Q: The target is the antibiotic biosynthesis monooxygenase from Epibacterium ulvae.

Target sequence: MTSAPDIRIFLTGYIDIPETLYATVMAALPTHVALTRAERGCLTFEVSEDNAVSGRLRVFEIFKDQTAFDAHQLRTQQSQWYQITREIPRHFQTAVGHPPETR

Starting minibinder: LERYRRRVREDPTLETAERVFEELKREYGGSEGFRRAAREAIRTFRRRGPRAFMRAFEELLLTHVLPL

Co-folded model of the target and the binder:
Amino acid sequence: MTSAPDIRIFLTGYIDIPETLYATVMAALPTHVALTRAERGCLTFEVSEDNAVSGRLRVFEIFKDQTAFDAHQLRTQQSQWYQITREIPRHFQTAVGHPPETR
Amino acid sequence: LERYRRRVREDPTLETAERVFEELKREYGGSEGFRRAAREAIRTFRRRGPRAFMRAFEELLLTHVLPL
């Protein structure tokens, strides 16, 4: 017997916000979170400050499938959030059907 | 971003890689990190071929392009 494959897209990781951008990023974050969580295919979107590393935001995301993940990318790249954050390197991992292994 | 991965995978040439980087720059912006990583990825393609390039390309996408 076979079961249907789990096609959910998982993303985990973090960004380290430069001190000069911290206030701007944190001011824009609630709107970005709210808009992302309102996306039809967004199952989980969690962003929180790291307890141990100053300026670090940890991210955990689950999307229904690749189409939903692509739609999130398109909406986000057109947003002011992307303009604010585009120079900040990401430390992300993705996986299909399960969370990525942490590093 | 999946459409860009597919284009390079299906036609793994320097011409396609360079065209994809120009389109990514236009669509997602050309951060300094992106531009540096793109130059290094093209060098990887020239020195080690398309399979090594695909790994560098994926790292570039995850680090400098993929939105939060």
């Amino acid at each position: 017997m076979t079961s249907a494959p789990d096609i959910r897209i998982f993303l985990t990781g973090y960004i380290d916000i430069p001190e000069t951008l911290y206030a701007t990023v944190m001011a824009a974050l609630p709107t970005h979170v709210a808009l992302t969580r309102a996306e039809r295919g967004c199952l989980t979107f969690e962003v929180s400050e790291d307890n141990a590393v100053s300026g670090r935001l940890r991210v955990f995301e689950i999307f229904k499938d690749q189409t939903a993940f692509d739609a999130h990318q398109l909406r986000t790249q057109q947003s002011q959030w992307y303009q604010i954050t585009r120079e900040i390197p990401r430390h992300f991992q993705t996986a299909v059907g399960h969370p990525p292994e942490t590093r | 971003l999946e459409r860009y991965r597919r284009r390079v995978r299906e036609d793994p040439t320097l011409e396609t890689a360079e065209r994809v980087f120009e389109e990514l720059k236009r669509e997602y912006g050309g951060s300094e990190g992106f531009r540096r990583a793109a130059r290094e990825a093209i060098r990887t393609f020239r020195r080690r071929g398309p399979r090594a390039f695909m790994r560098a390309f994926e790292e570039l996408l995850l680090t400098h392009v993929l939105p939060l």

A: All structures and outcomes here are computed, with each effect inferred by comparing predicted interfaces rather than measured.

Q: The first trial changes the binder's Gly30→Asp and Thr63→Ala. Gly30 grazes the target's Arg86, and Thr63 forms a backbone-to-backbone hydrogen bond with the target's Arg90. Is predicted binding stronger than at the start?

A: No, it weakens greatly, and the binder has no reliable placement. Losing a flexible loop glycine or the threonine side chain could be responsible, but the two effects cannot be separated.

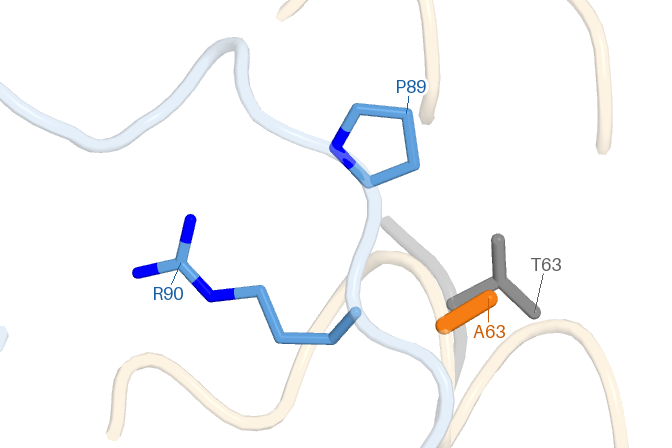
Thr63→Ala beside Pro89 and Arg90, with the old side chain gray, the new one orange and target residues blue. In every panel, a dashed line is a polar contact in that particular model; the text counts only contacts that most of the models share.

Q: Binder Glu27 brushes the target's Leu74 and Gln77. Binder Tyr28 rests against Gln77 and Tyr82, with a backbone hydrogen bond to the latter. Do Glu27→Gln and Tyr28→Asp undermine the predicted interface?

A: Yes, they do, and the position of the binder becomes uncertain. Putting a charge where an aromatic ring meets Tyr82 may be costly, though the glutamine could also contribute.

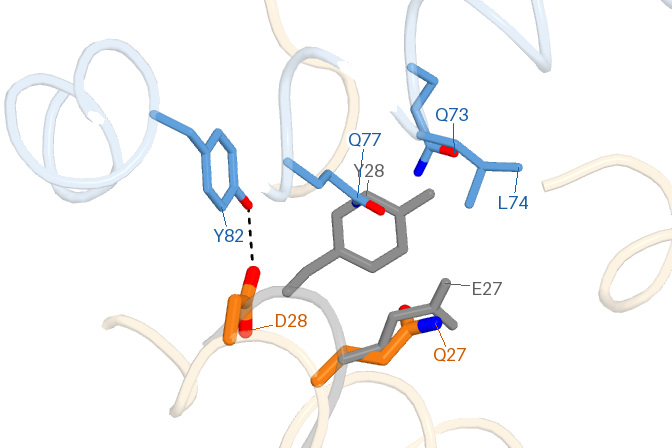
Tyr28→Asp and Glu27→Gln with target Gln73, Leu74, Gln77 and Tyr82.

Q: Binder Val65 makes a backbone hydrogen bond to target Tyr82, and binder Pro67 nestles against Gln73, Thr76 and Tyr82. True or false: Val65→Asp with Pro67→Phe alters predicted binding very little.

A: False; it deteriorates sharply, with no trustworthy pose. Proline may hold the binder's tail in shape, and aspartate may be hard to accommodate nearby.

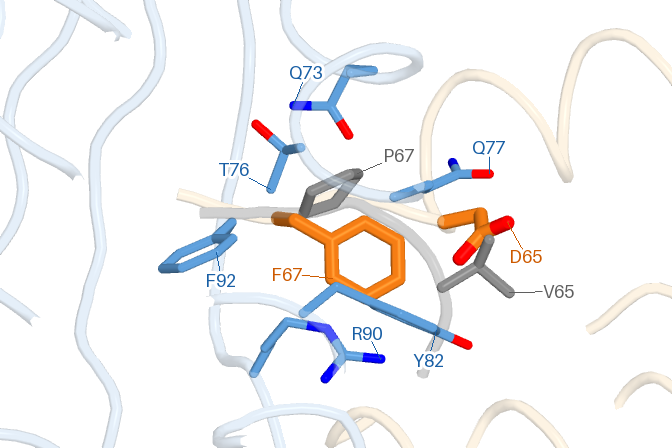
Pro67→Phe and Val65→Asp near target Gln73, Thr76, Tyr82 and Arg90.

Q: Binder Leu66 contacts the target's Leu11, Phe69, Gln73 and Phe92, and makes a backbone hydrogen bond to Arg90. Summarise the predicted consequence of Leu66→Asn.

A: Greatly reduced binding, without a dependable pose. The likely reason is that a polar amide gives up water among mostly greasy neighbours and gains few hydrogen bonds in return.

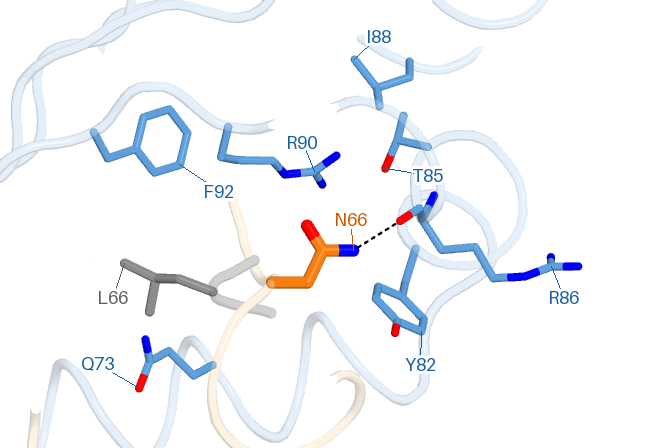
Leu66→Asn with target Gln73, Tyr82, Arg90 and Phe92.

Q: Binder Leu62, in the fourth helix, only skims the target's Arg90, Phe92 and Thr94. Does Leu62→Val bring stronger predicted binding?

A: No, binding weakens and the pose is in doubt. Such faint contacts do not explain the loss. Leucine's shape may help support the helix leading into the tail, and valine is a poorer helix former.

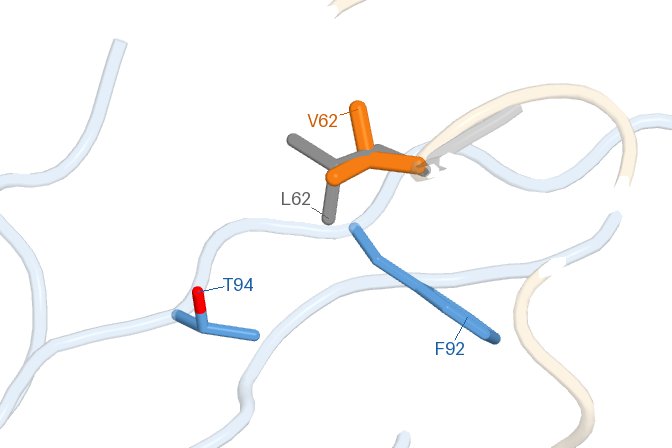
Leu62→Val beside target Phe92 and Thr94.

Q: Binder Leu1 has a backbone hydrogen bond to target Gln73, while Leu66 lies against Leu11, Phe69, Gln73 and Phe92. Do Leu1→Tyr and Leu66→Met undermine the best design so far?

A: Yes, predicted binding drops, and no clear placement emerges. Methionine stays hydrophobic but may fit less snugly than leucine. The tyrosine could equally be at fault.

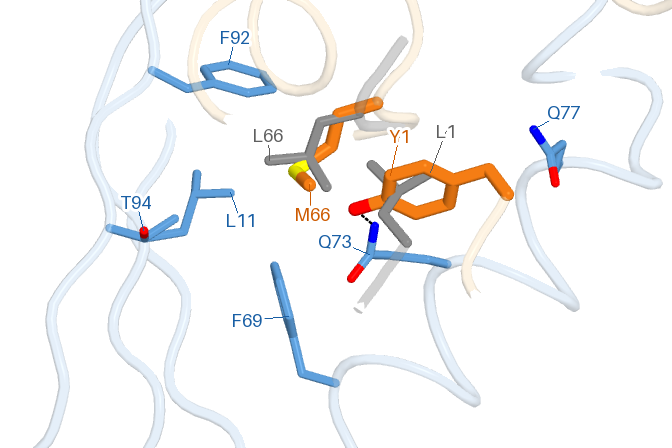
Leu66→Met and Leu1→Tyr with target Leu11, Phe69, Gln73 and Phe92.

Q: True or false: Leu62→Val with Val65→Arg leaves predicted binding almost unchanged. On the binder, Leu62 lightly meets target Arg90, Phe92 and Thr94, and Val65 bonds to Tyr82 through the backbone.

A: False; binding deteriorates greatly, and the pose is unreliable. The loss exceeds that from Leu62→Val alone, suggesting that the long, charged arginine adds a penalty of its own.

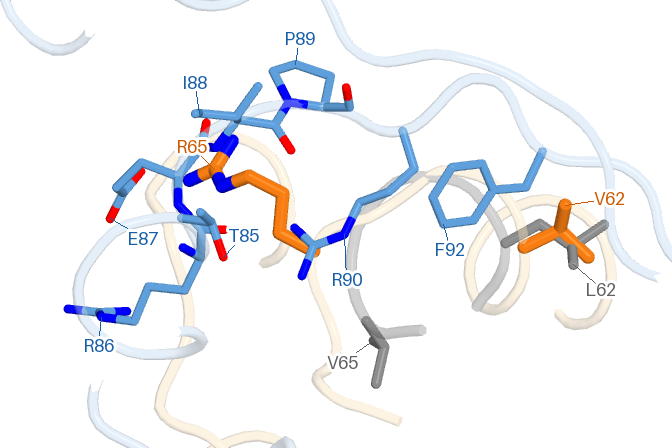
Val65→Arg and Leu62→Val laid onto the earlier design's pose, near target Arg86, Pro89, Arg90 and Phe92.

Q: Binder Tyr28 leans on target Gln77 and Tyr82, and both it and Val65 make backbone hydrogen bonds to Tyr82. Summarise the prediction for Tyr28→His with Val65→Leu.

A: Much reduced binding, with no convincing placement. Both changes are fairly conservative, but disturbing two partners of Tyr82 together may be too much. Neither can be singled out.

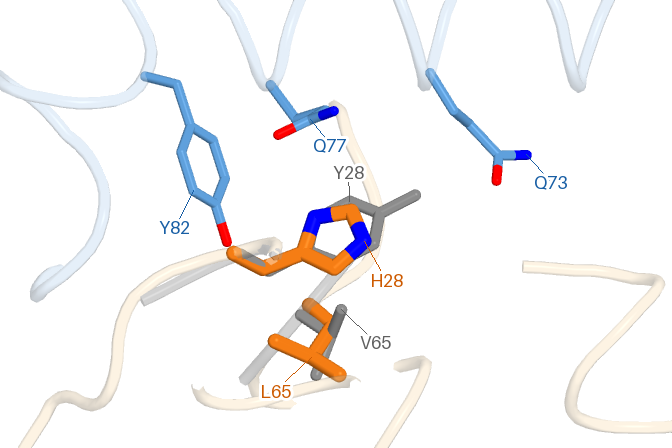
Tyr28→His and Val65→Leu laid onto the earlier design's pose, with target Gln73, Gln77 and Tyr82.

Q: The binder's terminal Leu68 sits among target Ile15, Val59, Trp81 and Phe92, with backbone hydrogen bonds to His32 and His72. Val65 has its bond to Tyr82. Do Val65→Thr and Leu68→Val strengthen predicted binding?

A: No, it weakens greatly, and the pose cannot be trusted. Valine may underfill the hydrophobic pocket, while threonine adds polarity at position 65. Either could matter.

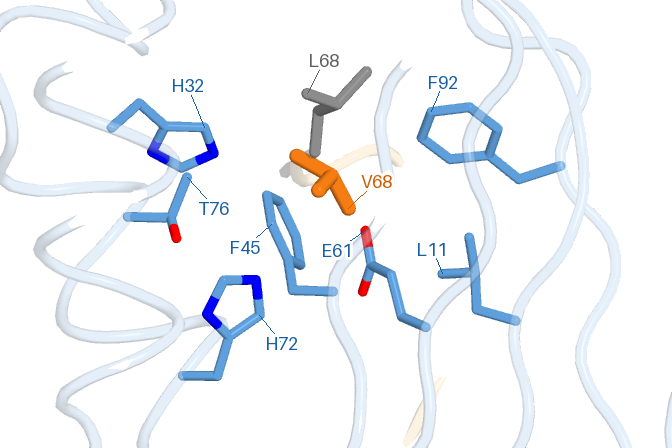
Leu68→Val with target Leu11, His32, Phe45, His72 and Phe92.

Q: Does Leu68→Trp undermine what the binder does in that pocket, where the leucine touches target Ile15, Val59, Trp81 and Phe92?

A: No, it builds on it, with a large predicted gain, and becomes the best design so far. Trp68 keeps those contacts and the bonds to both histidines, and also reaches the target's Arg90. The broad ring probably fills the pocket better.

Elsewhere, binder Glu27 gains a backbone hydrogen bond to Gln77, Val65 gains one to Arg90, and Pro67 now meets Gln77. Binder Leu1 loses its bond to Gln73, and Leu66 leaves Leu11 and Phe92.

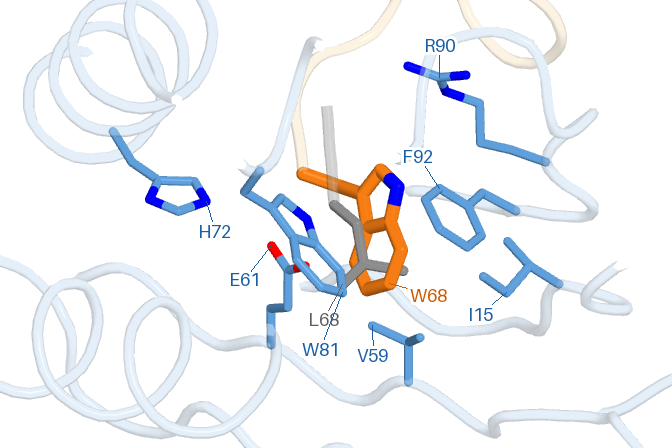
Leu68→Trp among target Ile15, Val59, His72, Trp81, Arg90 and Phe92.

Q: With Trp68 carried forward, binder Ser31 sits in a loop against target Glu87. True or false: Ser31→Thr makes little difference to predicted binding.

A: True. Threonine touches Arg86 as well as Glu87, without a clear benefit. Another small hydroxyl side chain seems to suit this charged patch equally well, and Ser31 stays.

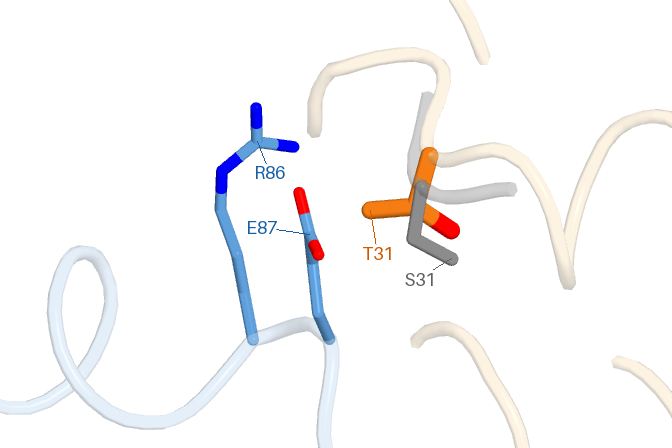
Ser31→Thr beside target Arg86 and Glu87.

Q: Binder Gly29 grazes target Arg86. Binder Thr63 rests on Pro89 and pairs its backbone with that of Arg90. Summarise the predicted effect of Gly29→Tyr with Thr63→Tyr.

A: Greatly reduced binding. Tyr29 presses against Arg86 and Glu87, while Tyr63 keeps the threonine's interactions and adds side-chain contact with Arg90 and His91. These added contacts do not explain the loss; the bulky rings may strain the binder's loop or helix end.

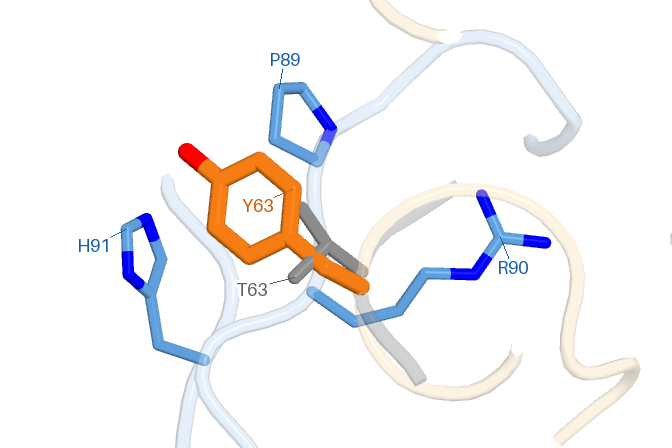
Thr63→Tyr with target Pro89, Arg90 and His91.

Q: Does Ser31→Leu, at the binder position touching target Glu87, give stronger predicted binding than the best design so far?

A: No, binding weakens. Leucine meets Arg86 and Glu87, just as threonine does, so the difference probably lies in chemistry. A larger, greasy side chain offers these charged residues no hydrogen bond.

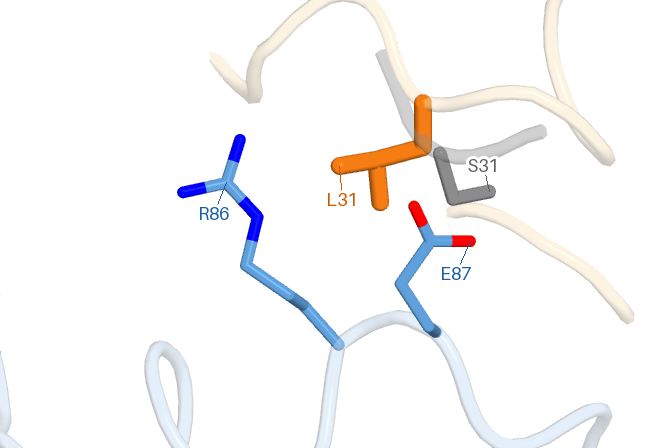
Ser31→Leu beside target Arg86 and Glu87.

Q: Binder Tyr28 lies against target Gln77 and Tyr82, and Trp68 fills the pocket of Ile15, Val59, Trp81, Arg90 and Phe92. Do Tyr28→Ser and Trp68→Tyr undermine the predicted interface?

A: No, the variant keeps pace, though it is not adopted. Ser28 only brushes Tyr82, Arg86 and Glu87, while Tyr68 keeps the pocket contacts except Val59. Binder Glu27 moves its backbone bond from Gln77 to Arg86, Leu62 settles against Phe92, and Thr63 leaves Pro89. A ring at 28 thus seems dispensable here, although the two changes might offset each other.

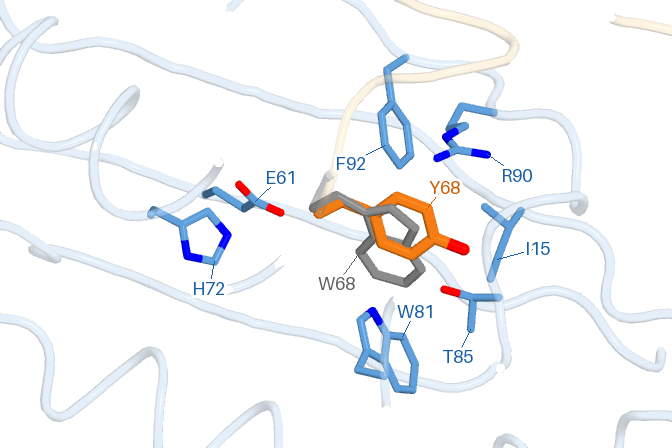
Trp68→Tyr with target Ile15, Glu61, His72, Trp81, Arg90 and Phe92.

Q: True or false: Trp68→Phe alone, in the same pocket beside target Trp81 and Phe92, hardly changes predicted binding.

A: True. Phenylalanine retains all of tryptophan's partners and adds the target's Thr85, while binder Val65 loses its bond to Arg90. The pocket appears to reward an aromatic ring without needing a particular one. Trp68 stays.

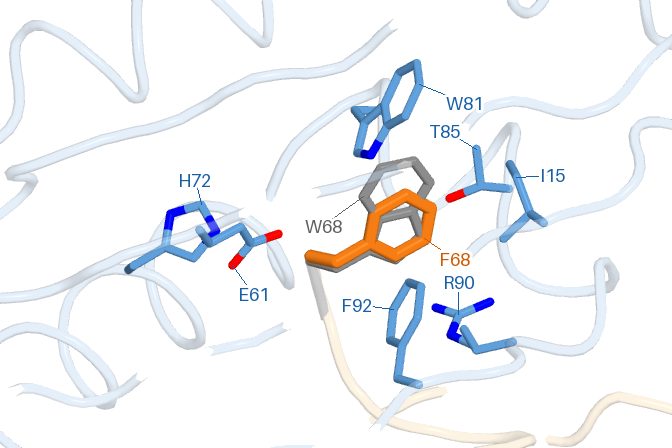
Trp68→Phe with target Ile15, His72, Trp81, Thr85, Arg90 and Phe92.

Q: Binder Leu62 still makes only glancing contact with target Arg90, Phe92 and Thr94. Summarise the prediction for Leu62→Phe.

A: Reduced binding. The ring settles on Thr94, but binder Leu66 loses contact with Phe69. Since both smaller and larger replacements fare worse, leucine's size and shape may position the tail best.

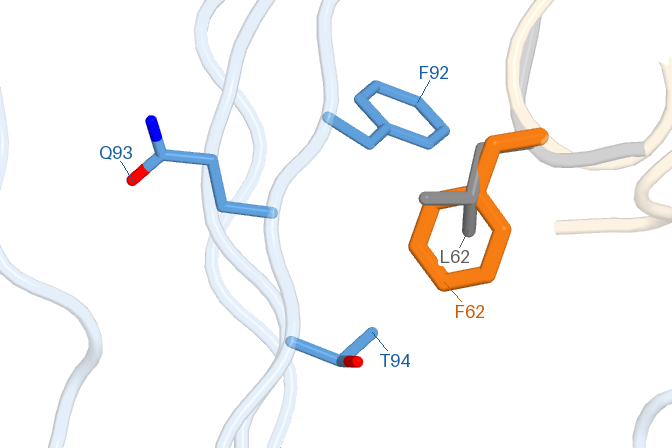
Leu62→Phe beside target Phe92, Gln93 and Thr94.

Q: Binder Val65 now has backbone hydrogen bonds to target Tyr82 and Arg90. Does Val65→Asp by itself strengthen predicted binding?

A: No, it weakens greatly, leaving no credible pose. Backbone bonds do not require valine, so they alone cannot explain this. Its compact, nonpolar side chain may brace the tail, which would fit the other losses involving this position.

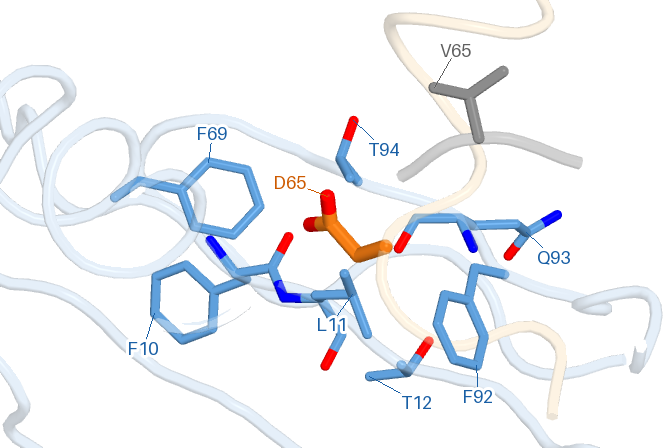
Val65→Asp laid onto the earlier design's pose, with target Leu11, Phe69, Phe92 and Thr94.

Q: Binder Gly29 skims target Arg86, and Val65 bonds to Tyr82 and Arg90. Do Gly29→Trp and Val65→Gln undermine the best design so far?

A: Yes, severely, according to the prediction, and the placement is uncertain. The loop may need glycine's flexibility, and the tail may need valine's shape, but this pair cannot tell us which matters more.

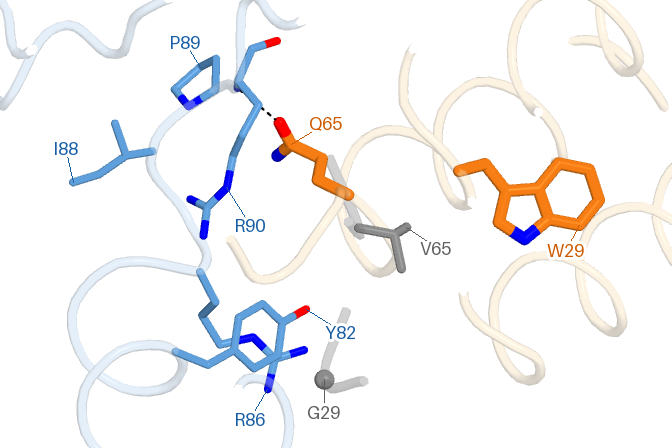
Val65→Gln and Gly29→Trp near target Tyr82, Arg86, Pro89 and Arg90.

Q: Binder Leu1 now barely reaches target Gln73, and binder Glu32, in the third helix, makes a backbone hydrogen bond to Glu87. True or false: Leu1→Met with Glu32→Arg changes predicted binding very little.

A: False; binding improves, and both changes are kept. Arg32 retains the backbone bond and adds a salt bridge to Glu87. Met1 remains marginal, and binder Leu66 loses contact with Phe69. Replacing like charges with opposite ones is the likeliest reason for the gain, though neither change is tested alone.

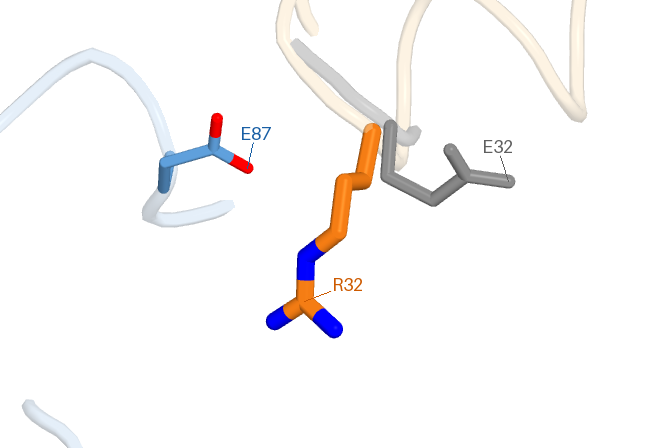
Glu32→Arg beside target Glu87.

Q: Which design is best overall?

A: The one carrying Leu1→Met, Glu32→Arg and Leu68→Trp. Its interface is confidently modelled, and it is predicted to bind far better than the starting design.

Final sequence: MERYRRRVREDPTLETAERVFEELKREYGGSRGFRRAAREAIRTFRRRGPRAFMRAFEELLLTHVLPW

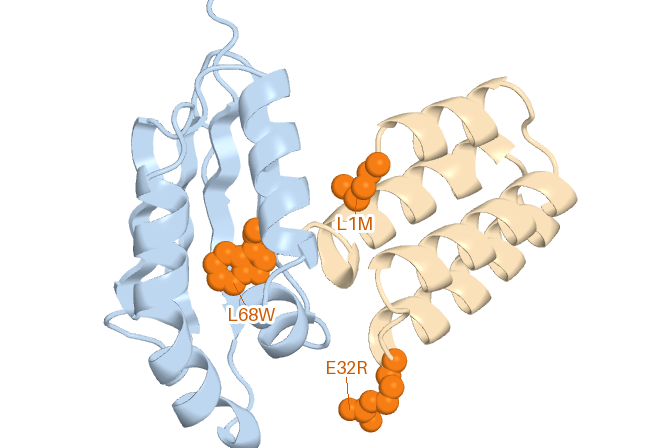
The whole final complex, with the target pale blue, the binder pale orange and side chains that differ from the start as orange spheres.

Q: What does this target want from a binder?

A: The predictions favor an aromatic residue at binder position 68, filling the target's pocket of Ile15, Val59, Trp81, Arg90 and Phe92 while its backbone bonds to His32 and His72. Tryptophan and phenylalanine do about equally well, as does tyrosine when paired with Ser28.

They also favor preserving the binder's approach to that pocket: leucine at 62, compact valine at 65 and hydrophobic leucine at 66. Thr63, which pairs with the target's Arg90 backbone, and Pro67, against Tyr82 and its neighbours, look worth keeping, although they are only changed alongside other residues.

Near the target's Arg86 and Glu87, the predictions favor serine or threonine at binder position 31 and probably a positive charge at 32. They argue against aspartate at 65, asparagine at 66, leucine at 31 and, less certainly, replacing the loop glycines at 29 and 30.